The target is the FecR C-terminal domain-containing protein of Williamwhitmania taraxaci: MPNGSKVSFFYREAPLYEVFQEIERQYNVRIQSMGISNRTYTGFFRKGNLKETLDLVCQPMSLTYSIQGRMVTIK

The starting binder is an antibody Fv: VH: QVQLQQSGPELVRPGASVKISCKASGYTFLNRLRNWVKQRPGQGLEWIGWIYPGISLTKYNEKFKGKATLTVDKSSSTAFMQLSSLTSEDSAVYFCATEGGNGSVYWGQGTTVTVSS VL: DIVMTQAAFSNPVTLGTSASISCRSSKSLLKSNGLIKLYWYLQRPGQSPQLLIYRASNRASGVPDRFSGSGSGTDFALRISRVEAEDVGVYYCGQSSDSPDTFGTGTKLELK

Predicted complex (target, then binder):
């Protein structure tokens, strides 16, 4: 569950690579992505768990992801 | 497709307040900005501010601070703009517009506010 | 505030010919992340604005390919090939590269 004491990140039409770089920093993971260089994101995530964050970013963008250890693949 | 339905026209007296609604239908009310824009007759478009409903985060054009207040009601998927201390300069058509990424921008039909003594 | 400048009228055009509408910003719209948040809208008589072009050169969904956007920095243009009667209206450029969001004053497209 989100709560008001956690760090929140808001984006208005930001490049997806910028959003992914922040997720990498917040969760100490690597993100590998393909075919999304021209996409932008408007939305927010609150640091909680990695899956919740990825759902908040990927679902509105019609992207899927998989997690293997500390590697996240997004396509 | 996202549709925005705004409340009907308002005829109000100087010094009063008015509250305009902008109801979203479709998906993702929480994940899209609601911009508010003013258009006076014969004049262009003027940005008032936006609200992001998911966390009620707002940003205002400094010109409209103290004049406009942006709020949301998540349960009804409705954004509101209240205009206070109305003067004739506030007579205009007011639009809400939803904004997502990648050119996902849709406008409501507009709400005419007429301030008359 | 970034001032967006447009001429009030385009040259009148004949149906089926091309038109070009210019927009100039008082400051570069190019962000450090490489984005140019410059938009074009059409407002037909009695209607709400409709998005045509986002980020200078990308057509919004459902917009015919006869509309194209170009430009960078401070100088931008909207081109309409094969103008149709439904293209009549006022064209606004707008920017969200720097707060507050601002719009040009609009350019009216007229038919001969």
């Amino acid at each position: 569950m989100p709560n008001g004491s956690k760090v929140s990140f808001f984006y208005r039409e930001a490049p997806l690579y910028e959003v992914f770089q922040e997720i990498e920093r917040q969760y100490n993971v690597r993100i590998q992505s393909m075919g999304i260089s021209n996409r932008t994101y408007t939305g927010f995530f609150r640091k909680g768990n990695l899956k919740e964050t990825l759902d908040l970013v990927c679902q509105p963008m019609s992207l899927t992801y998989s997690i293997q250890g500390r590697m996240v693949t997004i396509k | 497709q996202v549709q925005l339905q705004q409340s009907g026209p308002e005829l109000v007296r100087p010094g009063a307040s008015v509250k305009i609604s902008c109801k979203a239908s479709g998906y993702t009310f929480l994940n899209r900005l609601r911009n508010w824009v003013k258009q006076r007759p014969g004049q262009g478009l003027e940005w008032i501010g936006w609200i992001y409903p998911g966390i009620s985060l707002t940003k205002y054009n400094e010109k409209f601070k103290g004049k406009a207040t942006l709020t949301v009601d998540k349960s009804s998927s409705t954004a509101f703009m209240q205009l206070s201390s109305l003067t004739s300069e506030d007579s205009a058509v007011y639009f809400c517009a939803t904004e997502g990424g990648n050119g996902s921008v849709y406008w409501g039909q507009g709400t005419t506010v007429t301030v008359s003594s | 505030d970034i001032v967006m400048t447009q001429a009030a009228f385009s040259n009148p055009v004949t149906l089926g010919t091309s038109a070009s509408i210019s927009c100039r910003s008082s400051k570069s719209l190019l962000k450090s992340n490489g984005l140019i948040k410059l938009y074009w809208y059409l407002q037909r008589p009695g209607q709400s604005p409709q998005l045509l072009i986002y980020r200078a050169s990308n057509r919004a969904s459902g917009v015919p390919d006869r509309f194209s956007g170009s430009g960078s920095g401070t100088d931008f243009a909207l081109r309409i090939s094969r103008v149709e009667a439904e293209d009549v209206g006022v064209y606004y450029c707008g920017q969200s590269s720097d707060s507050p969001d601002t719009f040009g004053t609009g350019t009216k497209l007229e038919l001969k």

Binder residues carry the prefix H: or L: for the heavy or light chain, target residues have none, and numbering is sequential along each chain. The site centres on strands bearing F10, R12, E13, P15 and T40 to F44, bordered by a loop and helices. H:W50, H:Y52 and H:L57 gather around F10, while H:E99 and L:D101 form salt bridges with R12, and L:R55 forms one with E13.

All structures are predicted, and every effect on binding is a model's judgement of the interface, not a measurement. Each design is built on and compared with the working design, the best so far, and its changes are kept only if it does better.

## Design 1: H:52 and H:99

With Y to F at position H:52 and E to T at position H:99, predicted affinity decreases. Phenylalanine still lies against F10, G43 and F44, but neutral threonine gives up the salt bridge to R12, and L:R55 loses its own to E13. The weakened charge pairing may matter, although neither change is isolated.

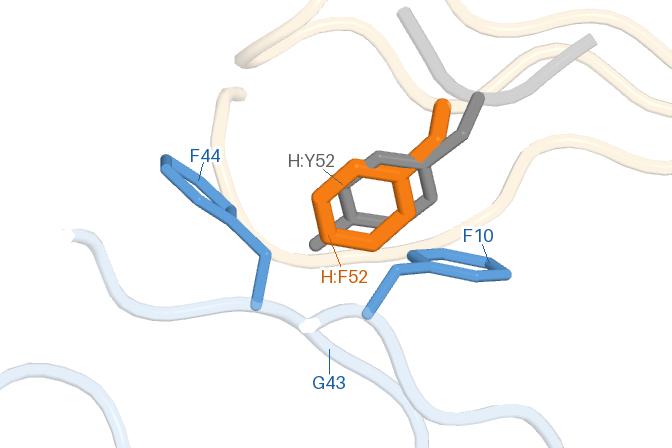
Y to F at position H:52, with the old side chain gray, the new one orange and target residues F10, G43 and F44 blue. Here and below, any dashes link polar atoms that lie close in one sampled model; the text follows the consensus of the predictions, so the two can differ.

## Design 2: H:52 and H:102

Changing Y to I at position H:52 and N to I at position H:102 makes binding far less likely, by the model. The binder cannot be placed reliably, so its new contacts are unknown. Isoleucine offers neither the ring that met F10 nor an amide to hydrogen-bond with T40.

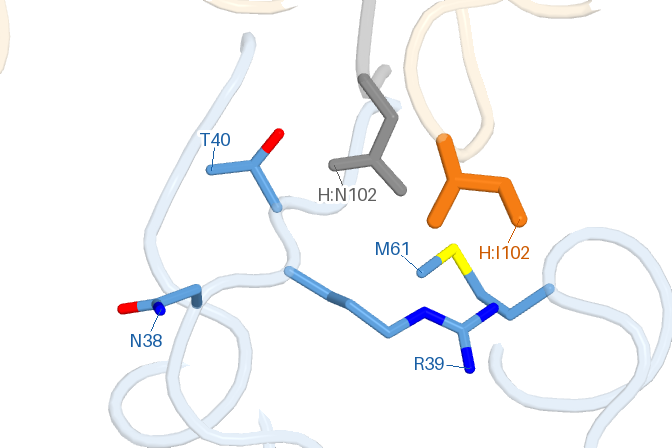
N to I at position H:102, with target N38, R39, T40 and M61.

## Design 3: H:100 and L:101

G to S at position H:100 and D to N at position L:101 together lower predicted affinity. Serine, like glycine, only grazes T42. Asparagine reduces the salt bridge with R12 to a hydrogen bond, and the L:R55 bridge to E13 also disappears, suggesting that neutral bonds compensate poorly here.

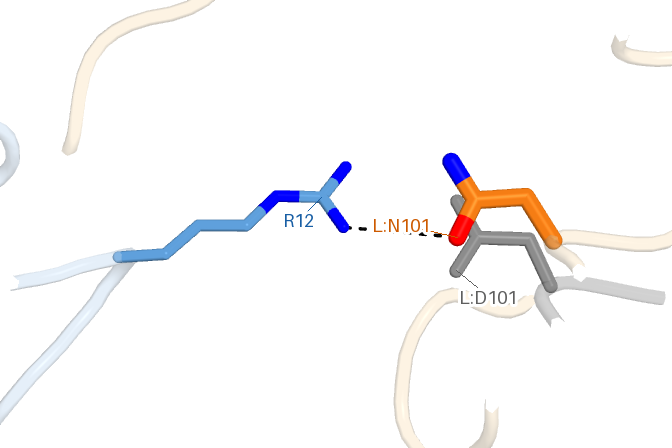
D to N at position L:101, with target R12.

## Design 4: L:35 and L:101

When L to I at position L:35 accompanies D to N at position L:101, predicted affinity falls sharply. The leucine rested against P15 and T40, and the aspartate paired with R12. Altered branching may compound the loss of charge, but no dependable structure emerges to show it.

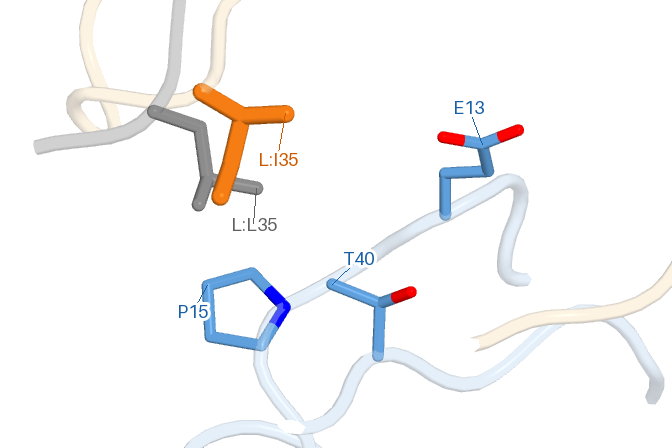
L to I at position L:35, with target E13, P15 and T40.

## Design 5: H:31 and H:100

With N to H at position H:31 and G to P at position H:100, predicted affinity increases, and both changes enter the working design. Histidine keeps marginal contact with T42 and P60, while position H:100 shifts its faint contact from T42 to E13. H:Y27 now meets P60, and H:E99 trades its R12 salt bridge for packing against E13 and T42. Proline may help by restricting the loop's shape.

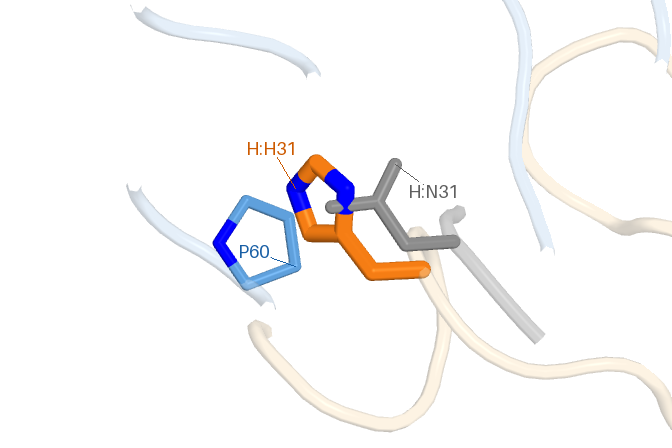
N to H at position H:31, with target P60.

## Design 6: H:52 and H:100

Y to F at position H:52 and P to T at position H:100 leave the Fv less likely to bind, by the model. The ring keeps its partners and adds F44, but threonine has no lasting target contact, and H:G101 loses its backbone hydrogen bond to E13. H:E99 returns from T42 to R12, consistent with proline having organised the loop.

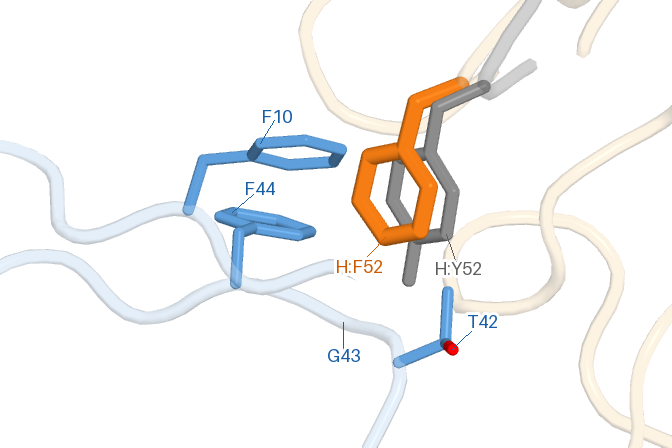
Y to F at position H:52, with target F10, T42, G43 and F44.

## Design 7: H:35 and L:101

After N to I at position H:35 and D to G at position L:101, predicted affinity decreases. Either residue at H:35 only brushes R12, whereas glycine at L:101 abolishes the salt bridge to it. The missing carboxylate is the likelier cause.

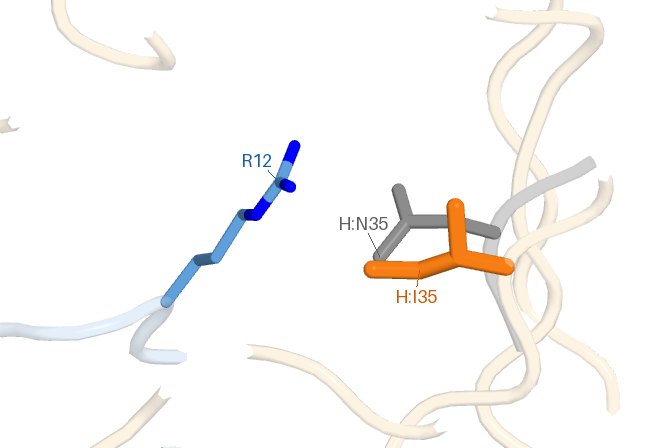
N to I at position H:35, with target R12.

## Design 8: H:54 and H:105

G to R at position H:54 and V to E at position H:105 make binding more likely, by the model, and both are carried forward. Where glycine made no stable contact, arginine stretches along F44 and L56 and hydrogen-bonds to the F44 backbone. H:105 engages the target neither before nor after, so arginine's reach is the more plausible explanation, though untested alone.

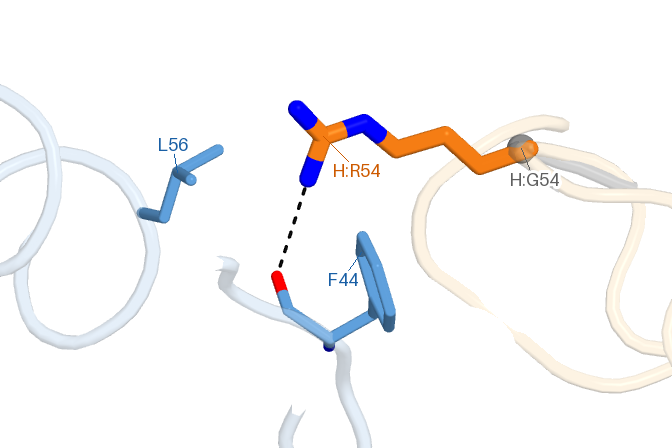
G to R at position H:54, with target F44 and L56.

## Design 9: H:54 and H:101

Combining R to V at position H:54 with G to R at position H:101 greatly decreases predicted affinity. The shorter valine still touches F44 but loses L56 and the hydrogen bond. The new arginine bonds to the T42 backbone, yet its bulk may disturb a loop suited to glycine.

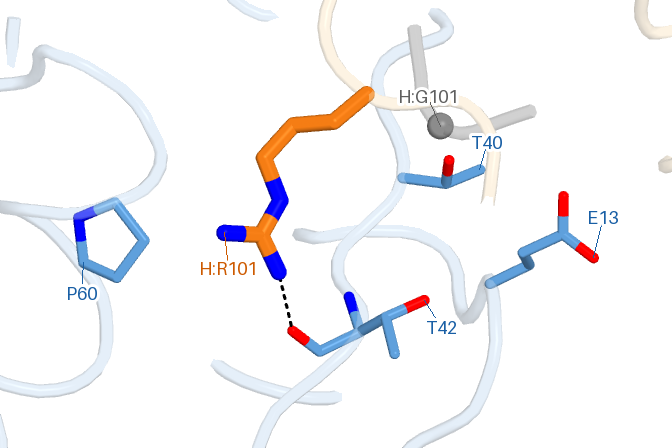
G to R at position H:101, with target E13, T40, T42 and P60.

## Design 10: H:28 and H:34

T to N at position H:28 and R to Y at position H:34 raise predicted affinity and join the working design. Neither position contacts the target consistently, before or after, so the effect is presumably indirect. H:H31 gains Q59 and H:Y52 regains F44, while other contacts lapse, including the H:R54 hydrogen bond. These shifts do not clearly explain the gain.

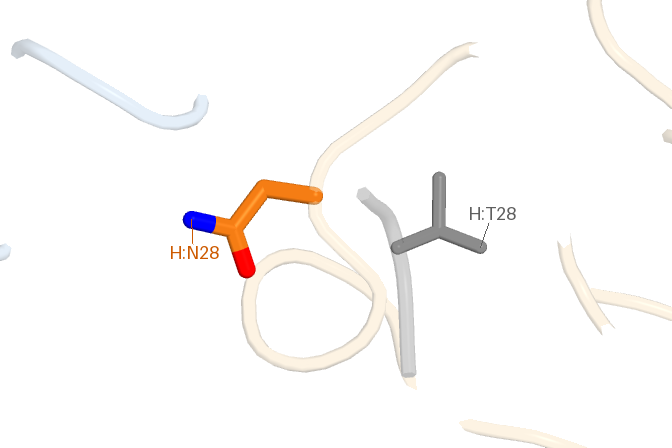
T to N at position H:28, with no target residue near enough to draw.

## Design 11: H:100 and L:35

With P to M at position H:100 and L to E at position L:35, the Fv is much less likely to bind, by the model. Proline by now sits against E13, whereas methionine merely skims T40. Glutamate keeps leucine's contact with P15 but brings negative charge near E18. Both repulsion and a looser loop could contribute.

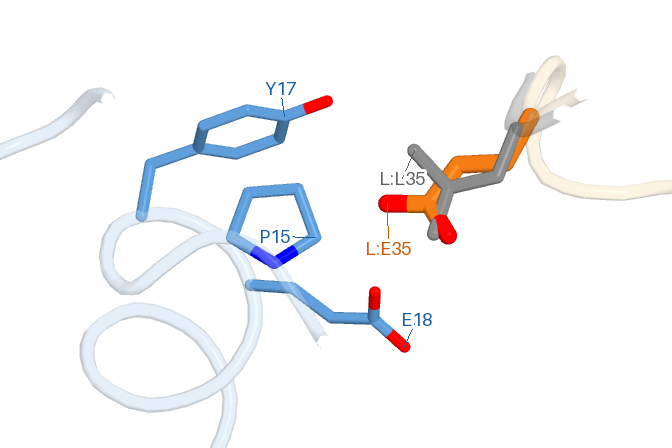
L to E at position L:35, with target P15, Y17 and E18 and the old binder laid onto the new pose.

## Design 12: L:55 and L:96

R to L at position L:55 and S to I at position L:96 bring a large decrease in predicted affinity. Leucine cannot reproduce arginine's hydrogen bonds to T40 and the N38 backbone. Isoleucine presses against R12 and E13, which serine scarcely reached, and L:Y39 loses its bond to E13. This polar patch appears ill suited to hydrocarbon side chains.

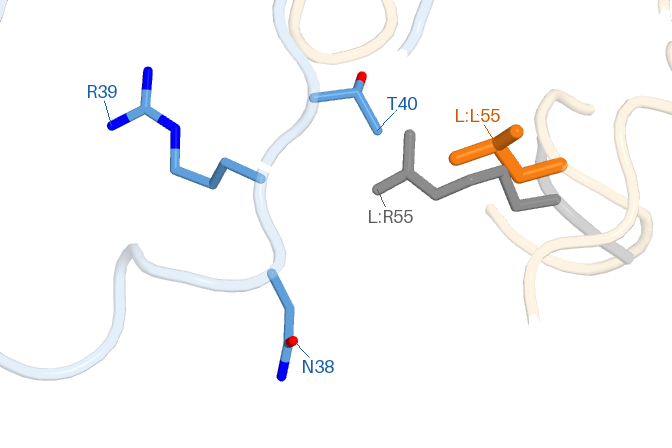
R to L at position L:55, with target N38, R39 and T40.

## Design 13: H:33 and H:101

Following L to Q at position H:33 and G to K at position H:101, predicted affinity drops steeply. Glutamine retains T42 and adds a hydrogen bond to R12, and lysine reaches the P60 backbone where glycine only grazed T40. However, H:Y52 leaves F10 and L:N33 loses its bond to Y17, so the new bonds may come at the expense of the wider fit.

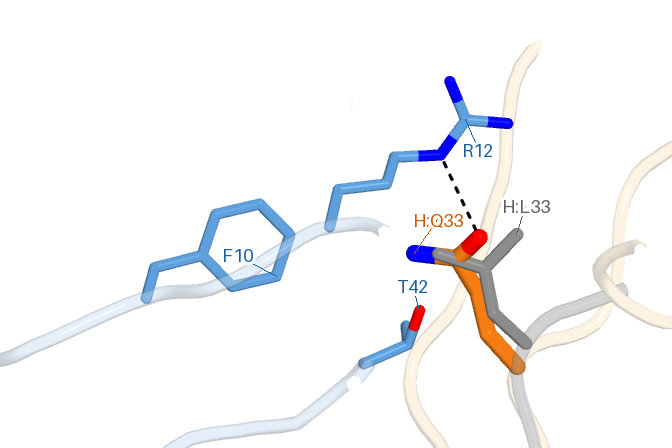
L to Q at position H:33, with target F10, R12 and T42.

## Design 14: H:52 and L:35

Y to T at position H:52 and L to Y at position L:35 make binding far less likely, by the model. Threonine keeps F10 but no longer spans G43 and F44. The new tyrosine holds P15 and adds T40, which points to the smaller H:52 side chain as the likelier problem.

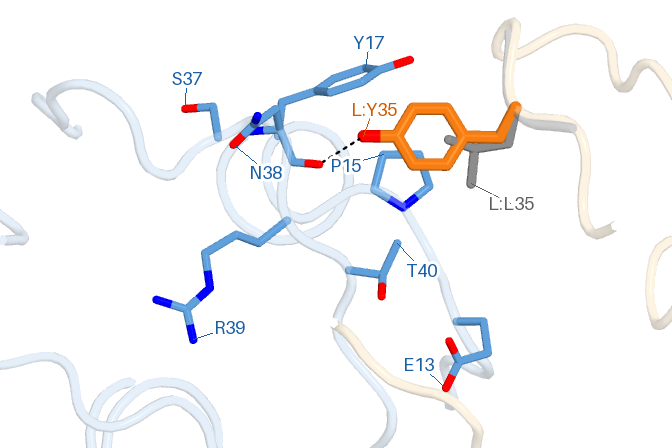
L to Y at position L:35, with target residues including P15, Y17 and T40.

## Design 15: H:50 and L:55

With W to V at position H:50 and R to G at position L:55, predicted affinity decreases greatly. The changes remove an indole that covered F10 and R12 and a side chain that bonded to N38 and T40. The model finds no trustworthy arrangement, and the two losses cannot be separated.

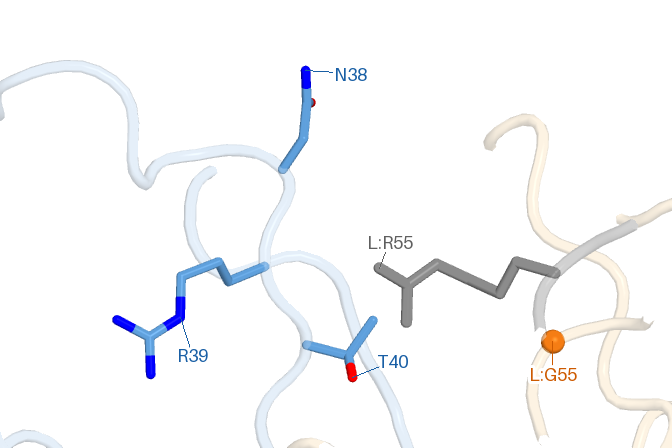
R to G at position L:55, with target N38, R39 and T40.

## Design 16: H:52 and H:55

Y to D at position H:52 and I to F at position H:55 sharply reduce predicted affinity. Aspartate loses F10 and G43 and hardly reaches F44, while phenylalanine exchanges isoleucine's F44 contact for a glancing one with L56. Uncovering this nonpolar surface is probably costly.

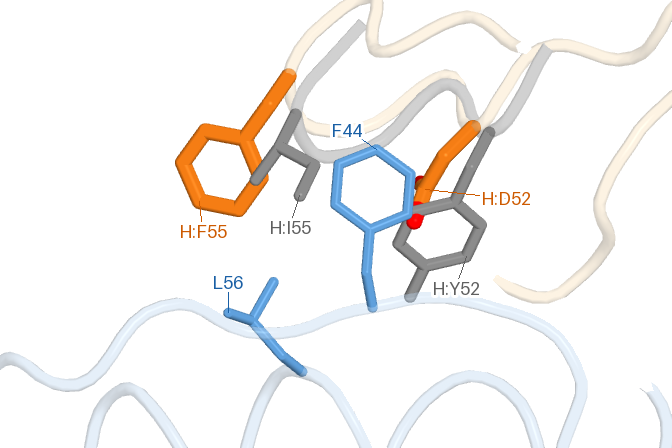
Y to D at position H:52 and I to F at position H:55, with target F44 and L56 and the old binder laid onto the new pose.

## Design 17: H:101 and L:37

Given G to Q at position H:101 and K to Q at position L:37, the model finds binding less likely. H:Q101 bonds to the P60 backbone, which glycine did not. L:Q37 keeps lysine's bond to the E13 backbone but loses the packing there and the bond to R12. L:Y39 also releases E13, suggesting that lysine supports this network.

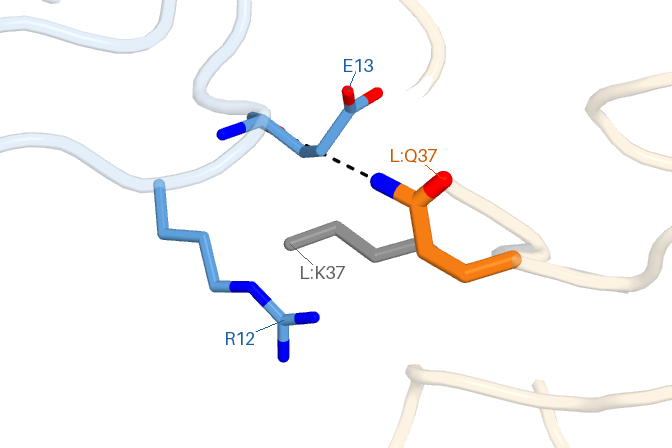
K to Q at position L:37, with target R12 and E13.

## Design 18: H:52 and H:57

Y to H at position H:52 and L to V at position H:57 produce a large fall in predicted affinity. Histidine keeps F10 and G43 but loses F44, and valine falls short of leucine's contact with F10. The smaller side chains seem to cover these aromatic residues too thinly.

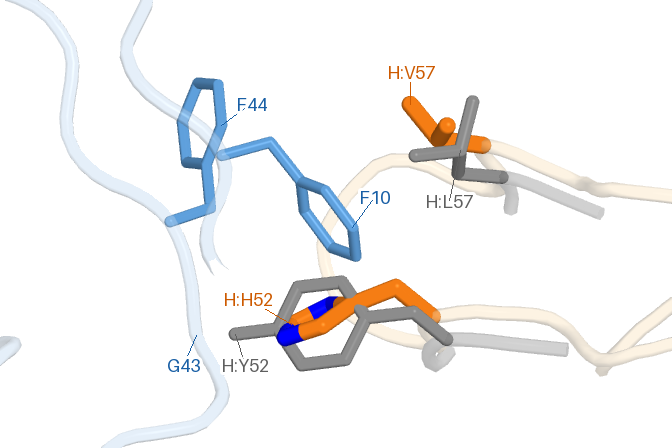
Y to H at position H:52 and L to V at position H:57, with target F10, G43 and F44.

## The final design and the target's preferences

Design 10 is the best overall and, by the model, far more likely to bind than the start. It combines the changes of designs 5, 8 and 10: VH: QVQLQQSGPELVRPGASVKISCKASGYNFLHRLYNWVKQRPGQGLEWIGWIYPRISLTKYNEKFKGKATLTVDKSSSTAFMQLSSLTSEDSAVYFCATEPGNGSEYWGQGTTVTVSS VL: DIVMTQAAFSNPVTLGTSASISCRSSKSLLKSNGLIKLYWYLQRPGQSPQLLIYRASNRASGVPDRFSGSGSGTDFALRISRVEAEDVGVYYCGQSSDSPDTFGTGTKLELK

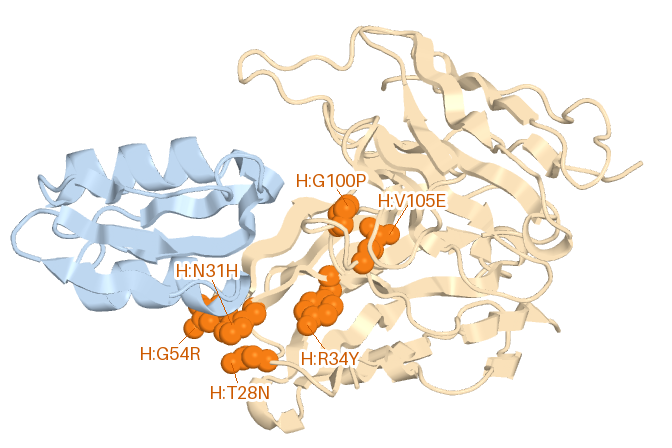
The final complex, with the target pale blue, the binder pale orange and side chains that differ from the start as orange spheres.

Because changes came in pairs, preferences at single positions remain inferences. Over F10, G43 and F44, the predictions favor large aromatic and aliphatic side chains: H:W50, H:Y52, H:I55 and H:L57. H:L33 covers T42, while the long H:R54 and the H:H31 ring extend the interface to L56, Q59 and P60.

Around R12, E13 and N38 to T40, they favor charged and hydrogen-bonding partners: an acid at L:101, long basic side chains at L:37 and L:55, and the polar groups of L:Y39 and H:N102. Leucine at L:35 suits P15, and proline followed by glycine suits H:100 and H:101. The H:E99 salt bridge appears dispensable.

The predictions argue against shrinking the side chains over F10 and F44, neutralising L:D101, replacing the polar partners with hydrocarbons, placing an acid near E18, or putting a long side chain at H:101, even one that adds a hydrogen bond.